# Fitting an antibody Fv to bacterial acyl carrier protein

The site on this bacterial acyl carrier protein posed a problem of mixed chemistry. Aspartates and glutamates, which are costly to pull out of water without a partner, lay among hydrophobic side chains and a few basic ones.

Target sequence: MDKNQINQEVTDLLVKLFELDAADITPESRLYEDLELDSIDAVDMVVHLQKRTGKKIRPEMFRSVRTVQDVVDAVEQLIHEG

Starting antibody: VH: QVQLQQPGSELVRPGASVKLSCKASGYTLTYSLIHWVKQRPGQGLEWIGNIRASRGKINYNEKFKRKATLTVDTSSNTAYMELSSLTSEDSAVYFCTVRRGVYWGQGTSVTVSS VL: DVVMTQTPLSLPVSLGDQASISCRSSQSVVNDEGIIRLHWYLQKPGQSPKLLIYKASNRLSGVPDRFSGSGSGTDFTLKISRVEAEDLGVYFCSQSKQLPHTFGGGTKLEIK

Computed backbone of the complex, before any changes:
């Protein structure tokens, strides 16, 4: 799974989970300030990323995640560890 | 502190139009999804539609598609709803709300009177 | 449209009572990702609605823990473990699973 495919999956998930418009989601989009997520939304995002990747997501991987690109990078790292 | 400022009341004539404002302070509308909700006296809440400020994309409840026009001016941080061809059935309180219902305006009471 | 039906329409209580409010939807309000798109609001007289519970069971920050939400699919419940004077008003459920978003008819929580 390449980085473009990971970006597409993350974007599709954000649209479906949080009623977002794919056109407003950019790599620089900040999860809390720009996309209006809260801590419970972040948990929902992590749960569904685990379902889509089949990988267990470690909490420290998301401790410093702030932007969409940070999510994509964390998922890429997770996939390549396996 | 987040506030959505709406005029308290509007008195309008049948057949006229009114443009209701929702000005945000402490909250930037640029990427927000702004919803509008109608409440008639003694009745429940009706979702009118929403507008995504970043691109102006609108979803209307079909019931209100010929009644309401939603706009947003990001430079003034203000959302608007225009109601046209007013009748007594349009007499209601109209709310704006953002952040998936976390923040609400105080509502504008529209009275349509001859 | 998804029809939201609340019961009871009026719920008289004494302060300190437990209260329970039901909301049923005409079709599932759970989306393809398994997220429940059902929310609860309180509207006090002369005020705007205030969000209490989102996604069926999650309390908004600042909402007292005497409020709890439960349910799935089409059947949902809001419970208040010990009613206080500030809890009086009209409770609405709402769904945001599909357009148009729709609200229940409301349940008035009032003193006996």
């Amino acid at each position: 799974m390449d980085k473009n495919q990971i970006n597409q999956e993350v974007t599709d998930l954000l649209v479906k989970l949080f009623e977002l418009d794919a056109a407003d989601i950019t790599p620089e989009s900040r999860l809390y300030e720009d996309l209006e997520l809260d801590s419970i939304d972040a948990v929902d995002m992590v749960v569904h990323l685990q379902k889509r990747t089949g990988k267990k997501i470690r909490p420290e991987m998301f401790r410093s995640v702030r932007t969409v690109q940070d999510v994509v990078d964390a998922v890429e790292q997770l996939i390549h560890e396996g | 502190q987040v506030q959505l400022q709406q005029p308290g009341s509007e008195l309008v004539r049948p057949g006229a139009s009114v443009k209701l404002s929702c000005k945000a302070s402490g909250y930037t509308l640029t990427y927000s999804l702004i919803h509008w909700v109608k409440q008639r006296p003694g009745q429940g809440l009706e979702w009118i539609g929403n507008i995504r400020a970043s691109r102006g994309k609108i979803n209307y409840n079909e019931k209100f598609k010929r009644k309401a026009t939603l706009t947003v001016d990001t430079s003034s941080n203000t959302a608007y709803m225009e109601l046209s061809s007013l009748t007594s059935e349009d007499s209601a309180v109209y709310f704006c709300t953002v952040r998936r219902g976390v923040y609400w305006g105080q509502g504008t009471s529209v009275t349509v009177s001859s | 449209d998804v029809v939201m039906t609340q019961t009871p329409l009026s719920l008289p209580v004494s302060l300190g009572d437990q209260a329970s409010i039901s909301c049923r939807s005409s079709q599932s309000v759970v989306n393809d990702e398994g997220i429940i798109r059902l929310h609860w609001y309180l509207q006090k007289p002369g005020q705007s609605p205030k969000l209490l519970i989102y996604k069926a069971s999650n309390r908004l920050s600042g909402v007292p823990d005497r409020f709890s939400g439960s349910g799935s699919g089409t059947d949902f419940t809001l419970k208040i473990s010990r009613v206080e004077a500030e809890d009086l008003g009209v409770y609405f459920c709402s769904q945001s699973k599909q357009l148009p978003h729709t609200f229940g008819g409301g349940t008035k929580l009032e003193i006996k």

All structures and binding outcomes here were computed, and it would take experiments to confirm them. Residues are numbered sequentially along each chain, not by an antibody scheme.

At the start, the heavy-chain loops faced target D24, E36 and D41, while the light chain covered target K16, L17, I40, D44 and H48. Each variant was built on the current lead, the best design up to that point, and compared with it.

## 1. Light-chain K55W

The light-chain K55W variant far outperformed the starting design in predicted binding. In CDR-L2, the lysine had formed salt bridges with target D41 and D44, whereas tryptophan packed against target L17 and D44. Heavy-chain R99 gained bridges to target D38 and D41, so the design probably added hydrophobic burial while keeping D41 paired. This variant became the current lead.

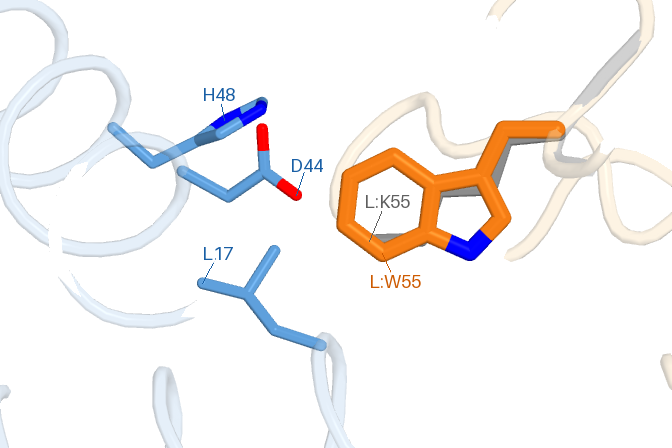
Light-chain K55W is shown with the old side chain in gray, the new one in orange, and target L17, D44 and H48 in blue. Only one of the repeated predictions is pictured each time, with dashes for its possible hydrogen bonds; the discussion ignores those that don't recur across predictions.

## 2. Light-chain E33L

When it came to light-chain E33L, modelled binding got worse. In CDR-L1, leucine preserved packing against target L13 and K16 and removed a negative charge near target D12. However, the salt bridge to target R52 disappeared, as did the hydrogen bond from light-chain N31 to the target K16 backbone. These losses apparently outweighed the relief from repulsion.

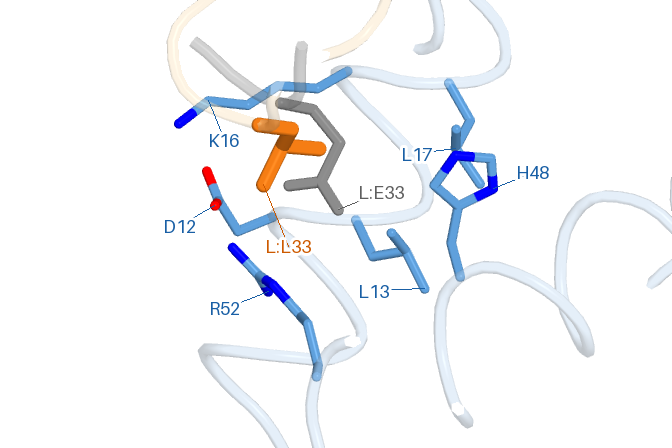
Light-chain E33L is shown near target D12, L13, K16 and R52.

## 3. Light-chain D32E

Predicted affinity after light-chain D32E stood about level with that of the current lead. Aspartate had rested against target K16, which the longer glutamate only grazed. That contact seemed to matter little here, and the change was not kept.

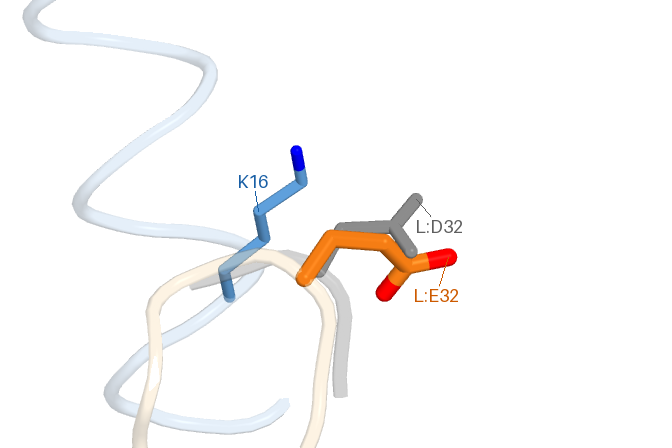
Light-chain D32E is shown beside target K16.

## 4. Light-chain I35V

The binder carrying light-chain I35V was predicted to outperform the current lead. Isoleucine had packed against target L17 and H48, and the smaller valine scarcely reached either. Meanwhile, light-chain R37 gained packing with target L17, and light-chain W55 with target F18, so the trimming may have let neighbours settle closer. The change was carried forward.

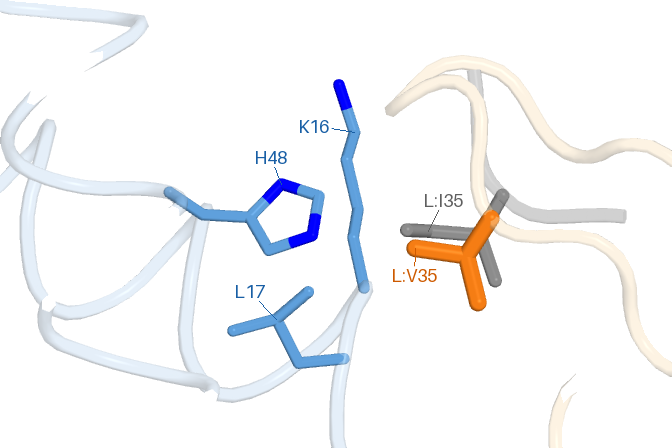
Light-chain I35V is shown with target K16, L17 and H48.

## 5. Heavy-chain Y31K

With heavy-chain Y31K introduced, computed affinity held roughly steady. The CDR-H1 tyrosine had lain against target D34, while lysine merely brushed target D34 and E36 without forming a salt bridge. Gains elsewhere, including a bridge from heavy-chain R55 to target D21, may have offset the lost packing. The current lead kept its tyrosine.

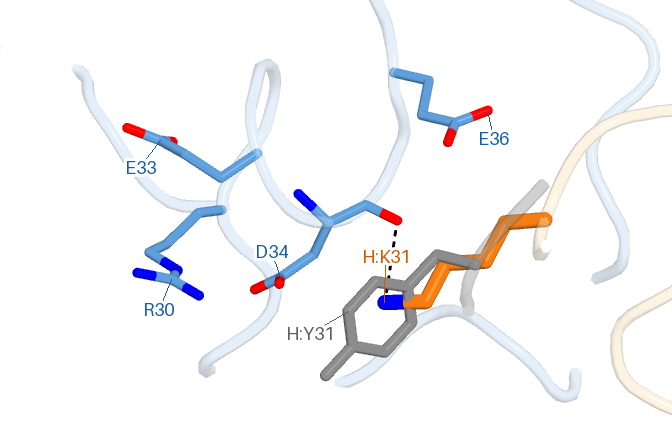
Heavy-chain Y31K is shown near target D34 and E36.

## 6. Light-chain N31D and V35I

For the variant with light-chain N31D and V35I, predicted affinity rose above that of the current lead. Asparagine had hydrogen-bonded to the target K16 backbone, but aspartate made no lasting contact. The restored isoleucine packed against target H48.

Across the interface, heavy-chain T28 took over hydrogen bonding to target E36 from heavy-chain Y27 and S32, using its backbone. Heavy-chain Y31 and L33 gained packing with target D24 and E19, respectively. The local contacts did not explain the improvement, which may have reflected this wider shift. Both changes entered the current lead.

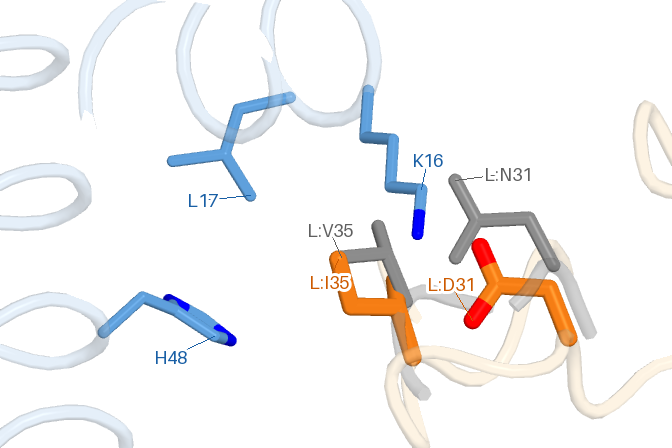
Light-chain N31D and V35I are shown with target K16, L17 and H48.

## 7. Light-chain Y54M

The light-chain Y54M variant fell far short of the current lead in modelled binding. This framework tyrosine had both packed against target D44 and hydrogen-bonded to it. Methionine, lacking the ring and hydroxyl, held no stable contact, which probably explained much of the drop. The bond between heavy-chain T28 and target E36 also went.

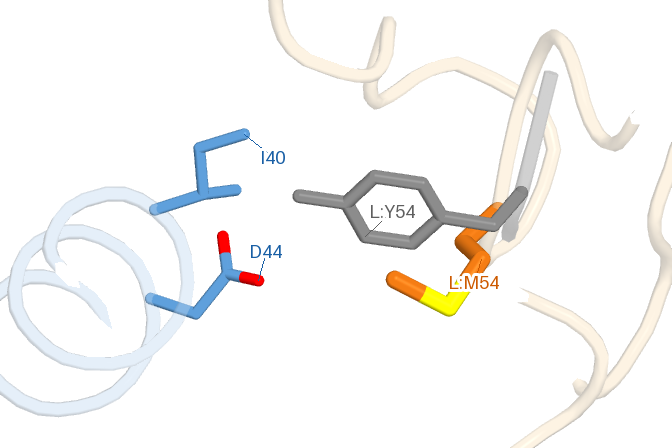
Light-chain Y54M is shown beside target I40 and D44.

## 8. Heavy-chain Y31K and light-chain E33L

When heavy-chain Y31K was paired with light-chain E33L, predicted binding got much worse. Lysine packed against target D24 as tyrosine had. Leucine lay against target L13 and K16 but gave up the glutamate's salt bridges to target K16 and R52. Heavy-chain T28 also lost its bond to target E36. This variant alone could not apportion the blame.

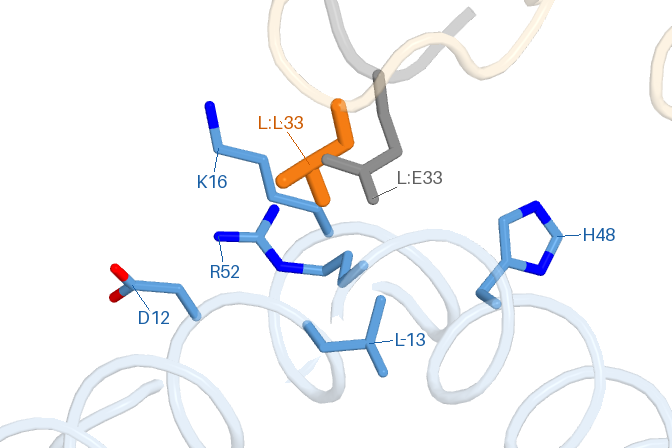
Light-chain E33L is shown among target D12, L13, K16, H48 and R52.

## 9. Light-chain E33L

Computed affinity after light-chain E33L alone stood below that of the current lead. Packing against target K16 survived, but the bridges to target K16 and R52 did not, and a new hydrogen bond from light-chain N58 to target D44 apparently failed to compensate. The drop was smaller than in variant 8, suggesting that the heavy-chain change had added a cost there.

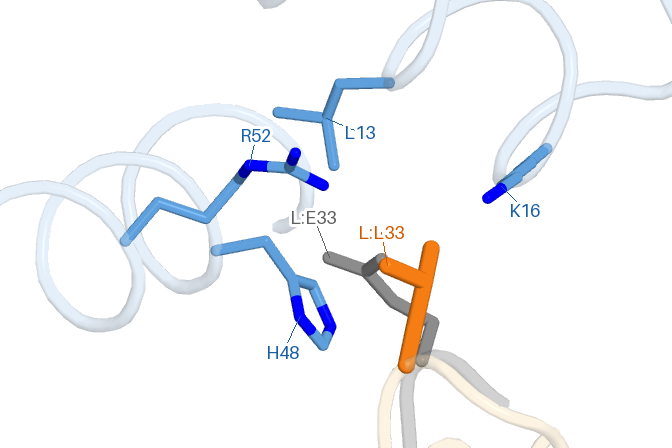
Light-chain E33L is shown with target L13, K16, H48 and R52.

## 10. Heavy-chain Y31K and light-chain D32E

The binder carrying heavy-chain Y31K and light-chain D32E was predicted to underperform the current lead. Lysine maintained the packing against target D24. Unlike in variant 3, light-chain D32 now had a salt bridge with target K16 to lose, and glutamate hardly met that residue. Light-chain E33 lost its own bridge to target K16 too. Either change could have contributed.

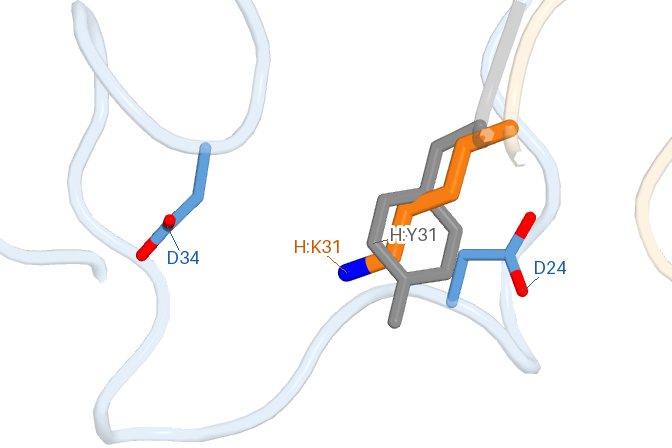
Heavy-chain Y31K is shown near target D24 and D34.

## 11. Heavy-chain Y31K

With heavy-chain Y31K introduced alone, predicted affinity fell. Both side chains packed against target D24, so the contacts offered no clear explanation. The same change had been neutral in variant 5, when tyrosine lay against target D34, so the ring may have mattered more in its new setting.

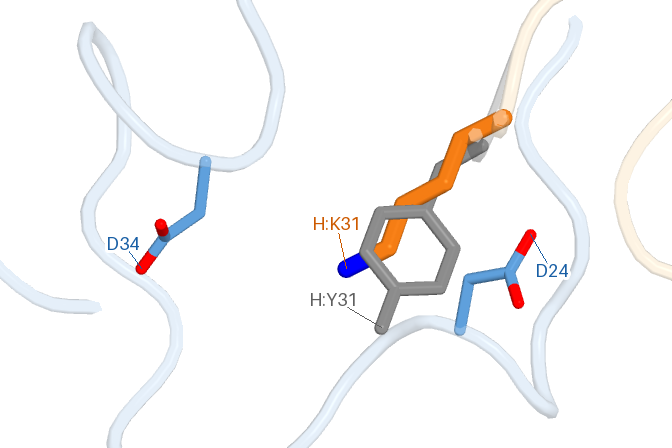
Heavy-chain Y31K is shown with target D24 and D34.

## 12. Light-chain R37F

For the light-chain R37F variant, modelled affinity dropped relative to the current lead. The CDR-L1 arginine had hydrogen-bonded to the target K16 backbone, whereas phenylalanine, with no side-chain donor, only skimmed that residue. New contacts with target K16, including a salt bridge from light-chain D31, seemed insufficient to replace the bond.

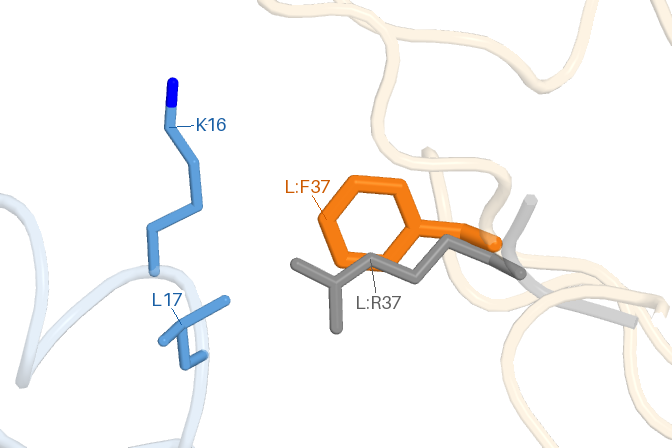
Light-chain R37F is shown beside target K16 and L17.

## 13. Heavy-chain S32A and light-chain E33L

The variant with heavy-chain S32A and light-chain E33L underperformed the current lead in computed binding. Neither serine nor alanine made a persistent target contact, while leucine again forfeited the bridges to target K16 and R52. The result resembled variant 9, with no sign of rescue by alanine.

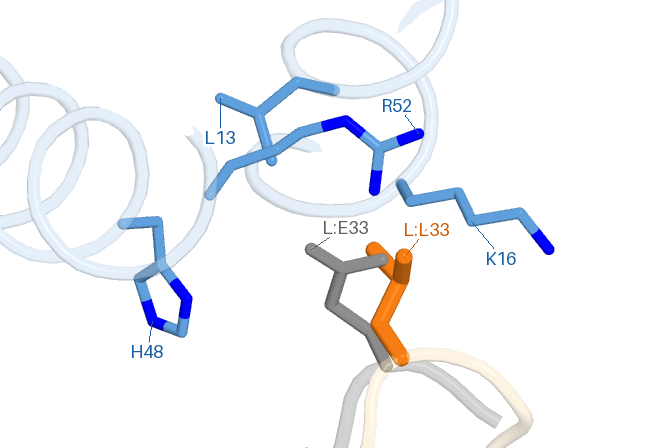
Light-chain E33L is shown near target L13, K16, H48 and R52.

## 14. Heavy-chain R52K

When it came to heavy-chain R52K, predicted binding got far worse. In CDR-H2, lysine kept the hydrogen bond to the target E19 backbone and added a salt bridge to target D21, but lost packing against target L20. Although heavy-chain K57 also gained a bridge to D21, heavy-chain R55 lost its bridges to target D21 and D24, and heavy-chain H35 its bond to target E19. Preserving charge was apparently not enough to preserve this network.

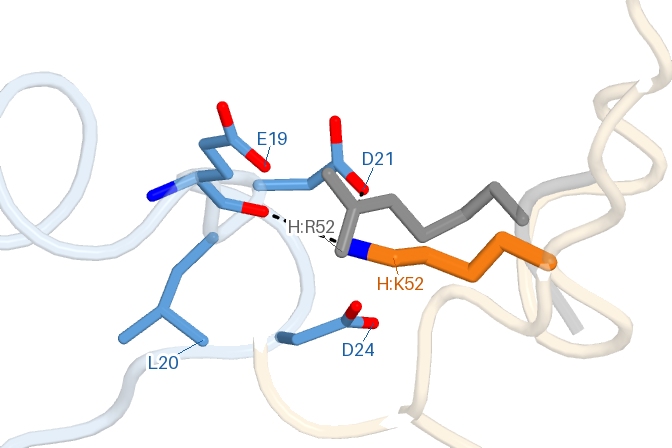
Heavy-chain R52K is shown with target E19, L20, D21 and D24.

## 15. Heavy-chain R52Y

Expected affinity after heavy-chain R52Y stood about level with that of the current lead. Tyrosine lost the bond to the target E19 backbone but kept packing against target L20 and D21, and it hydrogen-bonded to target D24 and the D21 backbone. Taken with variant 14, this suggested that a broad, flat side chain able to hydrogen-bond mattered more than charge. The current lead retained arginine.

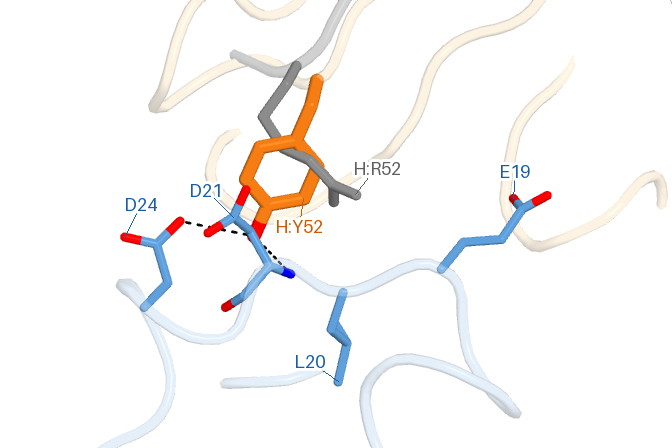
Heavy-chain R52Y is shown among target E19, L20, D21 and D24.

## 16. Light-chain D32E and E33L

The binder carrying light-chain D32E and E33L trailed the current lead in predicted binding. The new glutamate found no steady partner, and leucine kept only packing against target K16. Losing this pair's salt bridges to target K16 and R52 was the likely cost, though the share due to D32E was unclear.

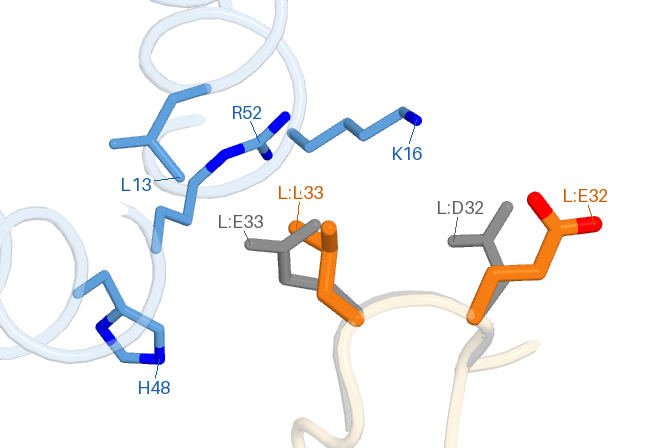
Light-chain D32E and E33L are shown with target L13, K16, H48 and R52.

## 17. Heavy-chain S54W

With heavy-chain S54W introduced, computed affinity fell sharply. The CDR-H2 serine had hydrogen-bonded to target D24, whereas tryptophan simply lay against it. Despite some new contacts elsewhere, heavy-chain L33 and H35 lost hold of target E19, and heavy-chain R55 lost its bridge to target D21. The bulky ring probably disturbed the fit of the surrounding loops.

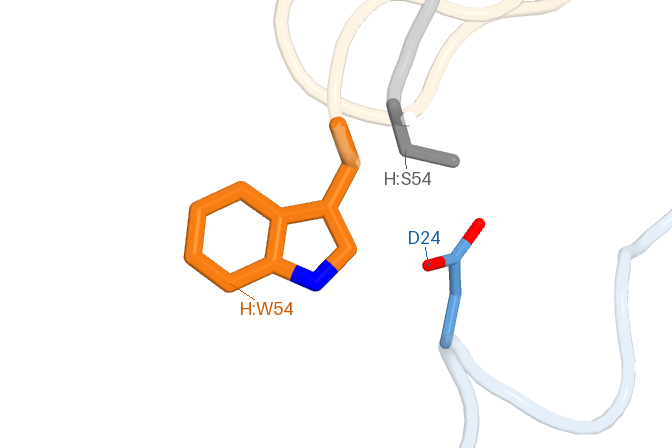
Heavy-chain S54W is shown beside target D24.

## What this target wanted from a binder

Variant 6 was the best design overall, with predicted binding far better than at the start. It differed only by light-chain N31D and K55W, since light-chain position 35 had returned to isoleucine.

Final sequence: VH: QVQLQQPGSELVRPGASVKLSCKASGYTLTYSLIHWVKQRPGQGLEWIGNIRASRGKINYNEKFKRKATLTVDTSSNTAYMELSSLTSEDSAVYFCTVRRGVYWGQGTSVTVSS VL: DVVMTQTPLSLPVSLGDQASISCRSSQSVVDDEGIIRLHWYLQKPGQSPKLLIYWASNRLSGVPDRFSGSGSGTDFTLKISRVEAEDLGVYFCSQSKQLPHTFGGGTKLEIK

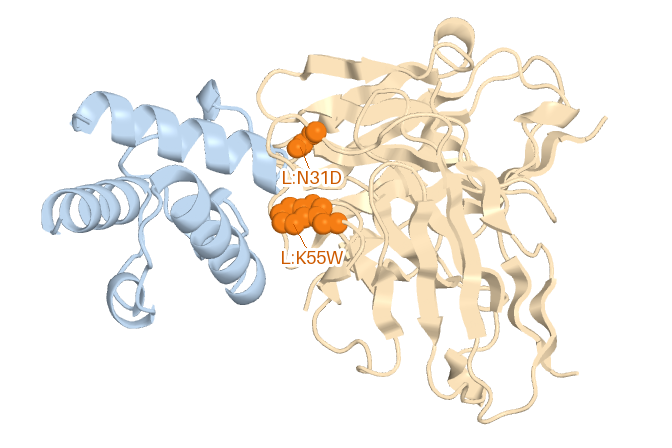
The final complex is shown with the target in pale blue, the binder in pale orange, and light-chain N31D and K55W as orange spheres.

On the light chain, the predictions favored tryptophan at 55 against target L17 and D44, and tyrosine at 54 bonding to D44. They also favored acidic light-chain D32 and E33 facing the basic patch of target K16 and R52, and light-chain R37 bonding to the K16 backbone. Aspartate at light-chain 31 was favored alongside isoleucine at 35, though it had no direct partner.

On the heavy chain, R55, R99 and R100 paired with target D21, D24, D38 and D41 in the model, although these arginines were never varied. The predictions favored tyrosine at heavy-chain 31, arginine or tyrosine at 52, and a small hydrogen-bonding serine at 54.

They argued against lysine at heavy-chain 31 or 52, bulk at heavy-chain 54, and nonpolar replacements for light-chain E33, R37 or Y54. Even on this acidic target, the fit of a side chain to its particular neighbours appeared to matter more than positive charge alone.